User: The target is a pyrroline-5-carboxylate reductase family protein from an unclassified Streptomyces.

Target sequence: MGVIALFGAGEMGEALLAGLVRSGHEPAGILVVEPRAEHAQRLREEYGITTAPARKAAEPAETVLIVVRPQDVPGLLAAIAPHLRPDCLLVSGRPASRRD

Starting minibinder: MIKIVDVEFNQEGDEPTLESMADKAEKVAIALRKRIKKGGSPTMKIVHDAFVDVYLRAKAALQ

Folding the sequences together gives this model.
């Protein structure tokens, strides 16, 4: 199975991580980007996944899942886009309209 | 070449609710299903199934 990079481990991100494991993806192939050290440690212990800095998660990824806050999406994409594989699948949300 | 699945879902406010999580997960799963029909991979199927799982669990918690 290919490497999945998961950006964002808030409520939606952790729910998605749990869903990936329950759906049969090898935990060793999931790289989670979570800068809070204690949270990252808990995720490693609970799910058996690897945590990594943004660039190191993005480079090997076949699939990139971006579930950070909407205001953080543009900066994250700018930072990781040069490092993505040519055939990488990118799944990202974006903000609702500016008046919603 | 970077492949982008442009999946839009509403992200209103700063905190997710069970309703917003279910809505987002459903929209992503629908978009992924359409993408898989055009040439999917085993990983895409797992990712789709993960979003369905998020959806179903959020809906269950709303009961």
């Amino acid at each position: 199975m290919g490497v999945i990079a998961l950006f964002g481990a808030g409520e939606m991100g952790e729910a998605l991580l749990a869903g990936l494991v329950r759906s049969g993806h090898e935990p060793a192939g999931i790289l989670v980007v979570e800068p809070r050290a204690e949270h990252a440690q808990r995720l490693r212990e609970e799910y058996g996944i690897t945590t990594a800095p943004a660039r190191k998660a993005a480079e090997p990824a076949e699939t990139v899942l971006i579930v950070v806050r909407p205001q953080d999406v543009p900066g994250l994409l700018a930072a990781i886009a040069p490092h993505l594989r040519p055939d990488c699948l990118l799944v990202s949300g974006r903000p609702a309209s500016r008046r919603d | 070449m970077i492949k982008i699945v442009d999946v839009e879902f509403n992200q209103e406010g700063d905190e997710p609710t069970l309703e917003s999580m279910a809505d987002k997960a459903e929209k992503v799963a629908i978009a992924l299903r359409k993408r898989i029909k055009k040439g999917g991979s085993p990983t895409m199927k797992i990712v789709h199934d993960a979003f369905v799982d998020v959806y179903l669990r959020a809906k269950a918690a709303l009961q």

Expert: Every structure and outcome here comes from computation rather than measurement.

User: Does p.Gln11Lys + p.Lys24Ala + p.Thr43Ser make a better binder than the starting design?

Expert: No, it is predicted to be poorer. Binder Thr43 rests against target Ile4 and hydrogen-bonds to the Gly2 backbone; serine trades both for a bond to target Glu62. Binder positions 11 and 24 contribute little contact either way. Threonine's methyl group may matter, but this trial cannot isolate it.

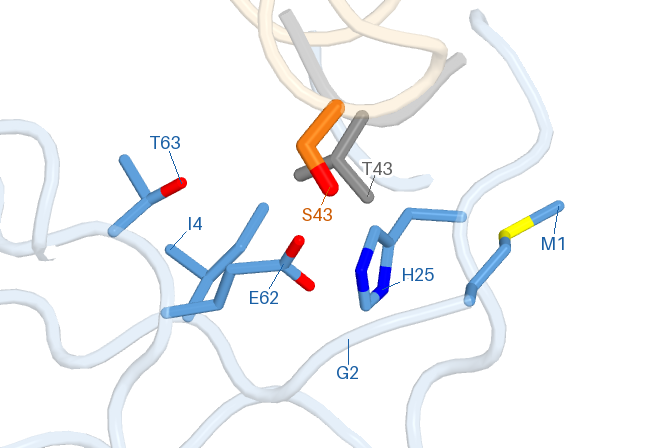
The p.Thr43Ser site, with the old side chain gray, the new one orange, and target residues including Gly2, Ile4 and Glu62 blue. Dashes in these pictures mark polar contacts in a single prediction; the text goes by what most predictions agree on, which may be fewer bonds.

User: True or false: p.Val5Ala and the working design bind about equally.

Expert: True, as modelled. Binder Val5 only grazes the target strand at Leu90 to Ser92, so shortening it probably sacrifices little.

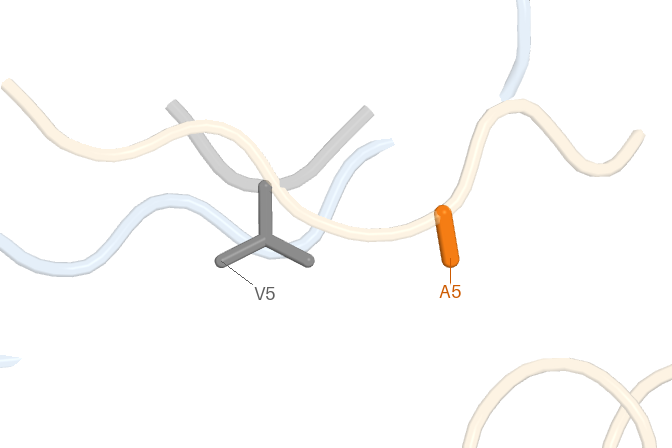
The p.Val5Ala site, with the old binder overlaid on the new pose and no target residue near enough to draw.

User: Would dropping p.Ile2Leu + p.Lys3Arg + p.Ala50Gln mean missing a better binder?

Expert: No, predicted binding declines. Binder Leu2 and Arg3 turn faint contacts into backbone hydrogen bonds with target Pro86, Cys88 and Leu90, while Gln50 adds bonds to target Leu20 and Ser23. However, the binder's second helix loses packing against target Ile4 and Gly19, which may outweigh those gains.

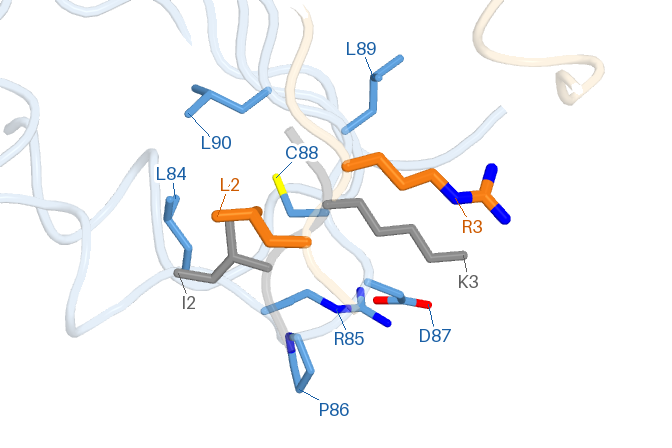
The p.Ile2Leu + p.Lys3Arg sites beside target Leu84 through Leu90.

User: Is p.Ile46Met better than the working design?

Expert: No, they are computed to be on par. This second-helix position keeps target His25 and exchanges target Met1 for Gly24, suggesting that either hydrophobic side chain suits these loops.

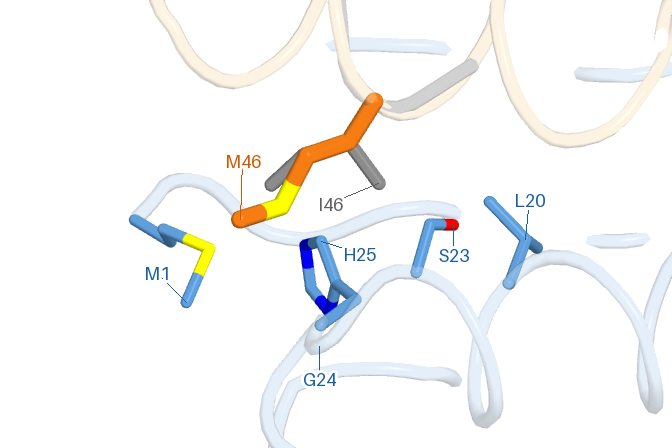
The p.Ile46Met site with target Met1, Gly24 and His25.

User: Claim: p.Glu8Ile leaves binding about the same. True or false?

Expert: True, by prediction. Both side chains lie against target Arg94, and isoleucine also reaches Ala96. The binder's glutamate has no salt bridge to lose, which may make its charge dispensable.

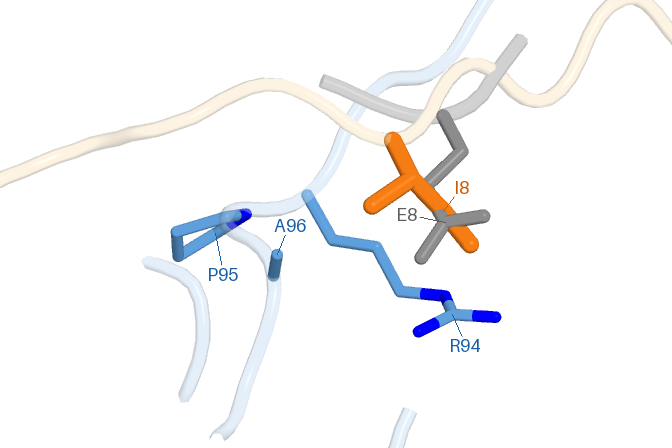
The p.Glu8Ile site with target Arg94, Pro95 and Ala96.

User: If I skip p.Val7Leu, do I miss an improvement?

Expert: No, expected binding is similar. A loose contact on the binder's strand becomes backbone hydrogen bonds with target Ser92 and Arg94, plus packing against Gly93. The contacts don't explain why this brings no gain.

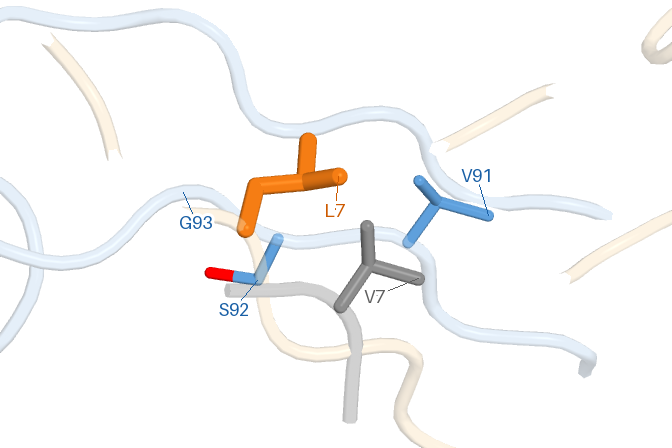
The p.Val7Leu site with target Val91, Ser92 and Gly93.

User: Does p.Ala50Val improve on the working design?

Expert: No, it is modelled as a poorer binder. Binder Ala50 sits against Gly19 and Leu20 of a target helix. Valine also reaches target Leu16, but binder Thr43, Phe51 and Asp53 lose packing with target Ile4, Met12 and Gly19, respectively. Glycine lets helices approach closely, so a branched side chain opposite it may wedge them apart.

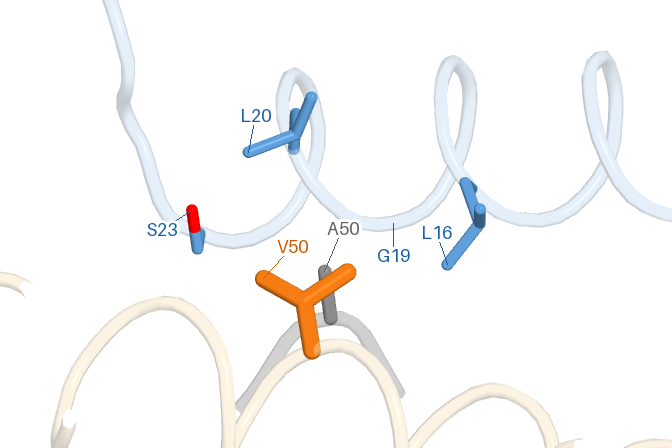
The p.Ala50Val site with target Leu16, Gly19, Leu20 and Ser23.

User: True or false: p.Phe9Leu roughly matches the working design.

Expert: True, in the predictions. This binder strand position moves from target Gly93 to Arg69 and Pro70, perhaps exchanging one modest contact patch for another.

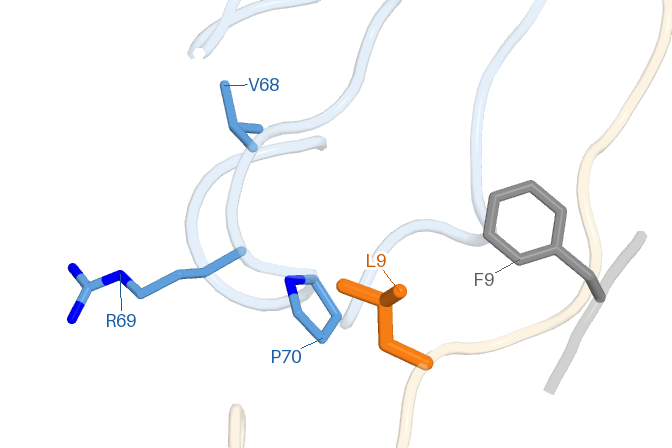
The p.Phe9Leu site with target Val68, Arg69 and Pro70, the old binder overlaid on the new pose.

User: Would leaving out p.Leu32Gly cost me a better binder?

Expert: No, predicted binding falls sharply. Binder Leu32 only brushes target Leu89 and Val91, yet the variant cannot be placed reliably on the target. Glycine is flexible and lacks leucine's hydrophobic bulk, so it may destabilize the binder's first helix.

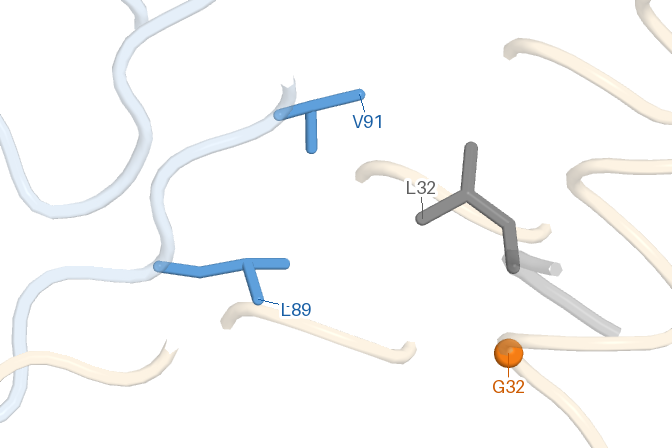
The p.Leu32Gly site with target Leu89 and Val91.

User: Is the p.Asp49Asn version a better binder?

Expert: No, the predictions put them level. Either residue on the binder's second helix just skims target Ser23, so the charge seems unimportant.

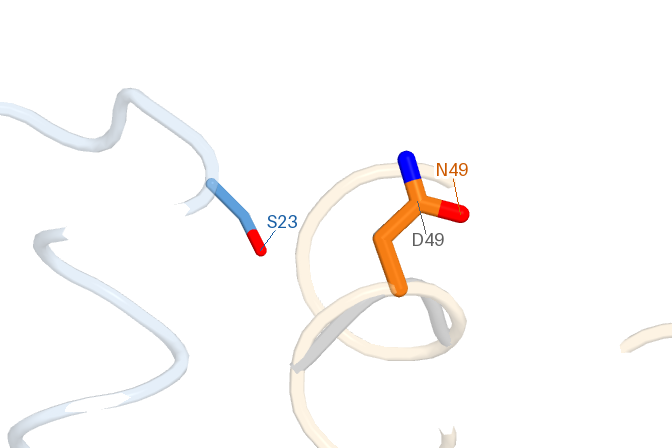
The p.Asp49Asn site with target Ser23.

User: Claim: p.Ala50Leu and the working design bind about equally. True or false?

Expert: False; computed binding is worse. Like valine, leucine adds target Leu16 to alanine's contacts, while binder Thr43 loses target Ile4 and binder Phe51 loses target Met12. Extra bulk here again appears to unseat the helix.

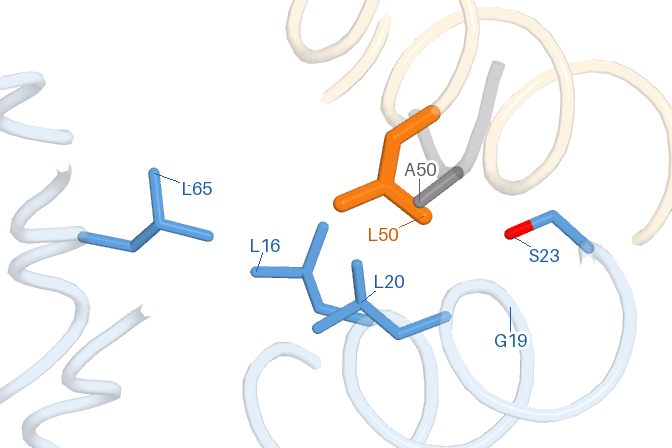
The p.Ala50Leu site with target Leu16, Gly19, Leu20 and Leu65.

User: Would discarding p.Lys3Ile + p.Asp6Ala + p.Leu32Trp forfeit an improvement?

Expert: No, modelled binding weakens. The pose shifts: binder Ile3 pairs with the backbone of target Leu89 and Val91, and binder Ala6 with target Ile66. Binder Trp32 meets target Val91, but Phe51 loses target Met12 and Val91, and the salt bridge from binder Asp6 to target Arg94 disappears. Those losses may explain the decline, though no single substitution can be blamed.

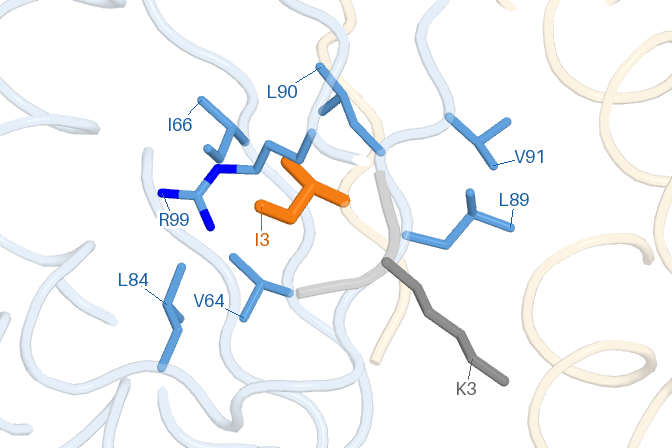
The p.Lys3Ile site with target Val64 and Leu89 to Val91, the old binder overlaid on the new pose.

User: Does p.Ile2Gly + p.Val7Ser + p.Gln11Gly beat the working design?

Expert: No, they are predicted to be on par. These binder positions have at most glancing target contact before and after, which probably explains their tolerance.

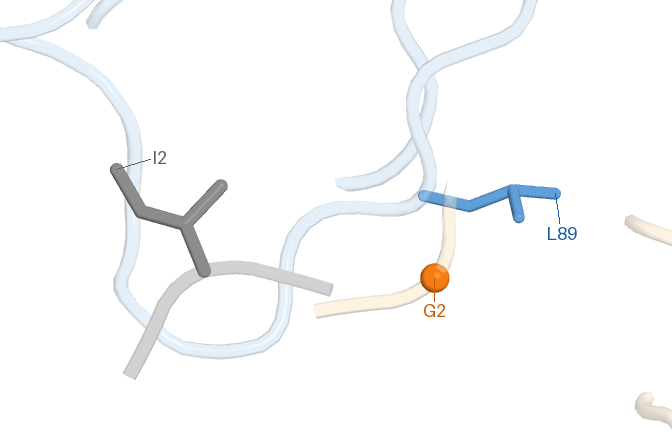
The p.Ile2Gly site with target Leu89, the old binder overlaid on the new pose.

User: True or false: p.Pro16Phe + p.Ala25Pro + p.Asp49Phe leaves binding about equal.

Expert: False; predicted binding is far worse, with no dependable pose. Beforehand, binder Pro16 lies against target Glu11, while Ala25 and Asp49 hardly reach the target. Proline at 25 could disrupt the binder's first helix, since it lacks a backbone hydrogen-bond donor, but either phenylalanine may contribute.

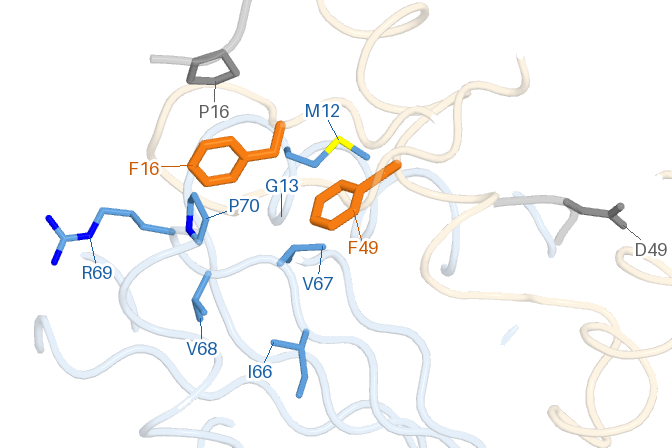
The p.Pro16Phe + p.Asp49Phe sites with target Met12, Gly13 and Ile66 to Pro70, the variant overlaid on the earlier pose.

User: Would dropping p.Val5Leu mean missing a better binder?

Expert: Yes, keep it; it is predicted to bind better and becomes the working design. Where valine makes only light contact, binder Leu5 packs against target Val91 and forms backbone hydrogen bonds with Leu90 and Ser92. Binder Phe9 also gains backbone bonds to target Arg94 and Ala96. The benefit plausibly comes from closer pairing along the two strands.

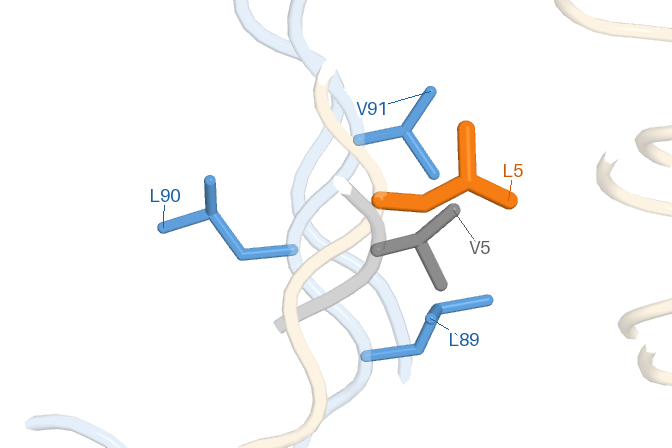
The p.Val5Leu site with target Leu89, Leu90 and Val91.

User: Is p.Met1Pro + p.Leu5Val + p.Phe9Tyr better than this new working design?

Expert: Yes, it is computed to bind better, and all three substitutions carry forward. Binder Val5 now keeps leucine's contacts, so the pairing does not require leucine. Binder Tyr9 retains phenylalanine's backbone bonds and its packing along target Gly93 to Pro95. Binder position 1 loses its backbone bond to target Pro86, while binder Lys3 gains a bond to the target's Asp87 backbone. Proline, tyrosine or both may steady the strand, but their effects are not separated.

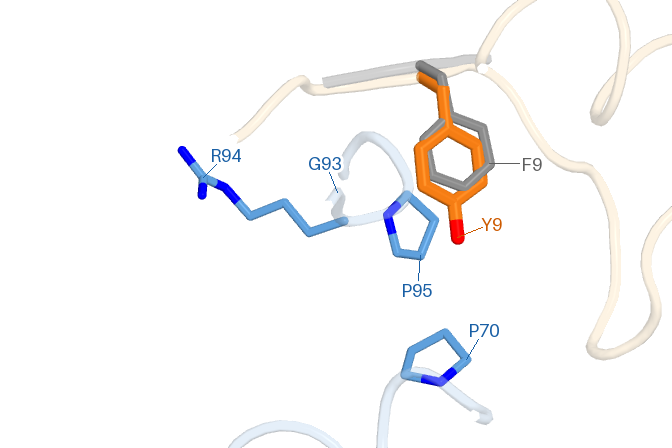
The p.Phe9Tyr site with target Pro70, Gly93, Arg94 and Pro95.

User: Claim: p.Val5Ile + p.Thr43Glu + p.Asp49Asn binds about as well as the working design. True or false?

Expert: True, as predicted, so the working design stays. Binder Ile5 preserves the strand pairing, and Asn49 remains peripheral. Binder Glu43 keeps target Gly2 and Ile4 and adds hydrogen bonds to His25 and Thr63, possibly offset by repulsion from target Glu62.

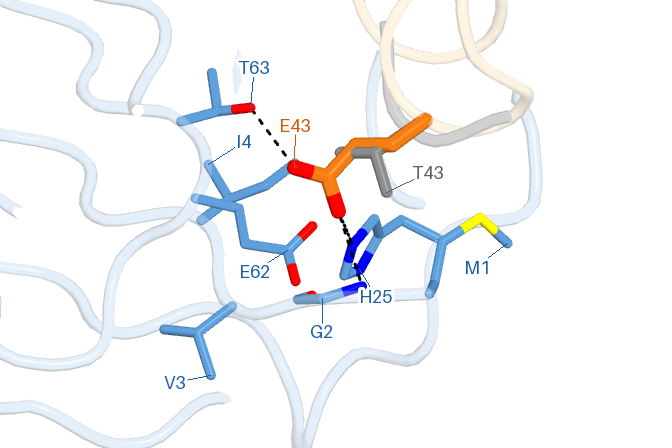
The p.Thr43Glu site with target Gly2, Ile4, His25, Glu62 and Thr63.

User: Which design is best overall?

Expert: The one differing from the start by p.Met1Pro + p.Phe9Tyr. Its predicted binding is far better than the starting design's, and its interface is modelled with confidence.

Final sequence: PIKIVDVEYNQEGDEPTLESMADKAEKVAIALRKRIKKGGSPTMKIVHDAFVDVYLRAKAALQ

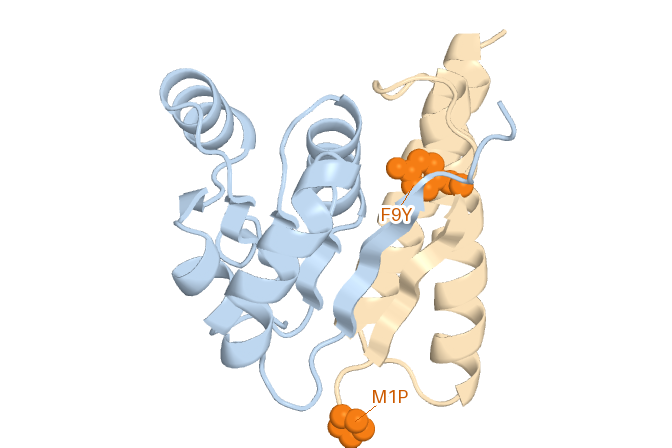
The whole final complex, with the target pale blue, the binder pale orange, and binder Pro1 and Tyr9 as orange spheres.

User: What does this target want from a binder?

Expert: The predictions favor a binder strand whose positions 3, 5, 7 and 9 pair with the target backbone from Cys88 to Ala96. That arrangement accommodates valine, leucine or isoleucine at 5 against target Val91, with Asp6 forming a salt bridge to target Arg94 and an aromatic ring at 9. Tyrosine there fares best, in combination with binder Pro1.

They also favor a closely seated second helix: small Ala50 opposite target Gly19, hydrophobic Phe51 and Val54 against target Met12 and Leu16, and a residue at 43, such as threonine, that both bonds to target Gly2 and reaches Ile4. Binder Asp53 adds a salt bridge to target Arg22, though positions 51, 53 and 54 are never varied.

They disfavor larger side chains at binder position 50, glycine at 32 and possibly proline within the first helix. Extra hydrogen bonds alone do not guarantee better predicted binding, especially when packing is lost elsewhere.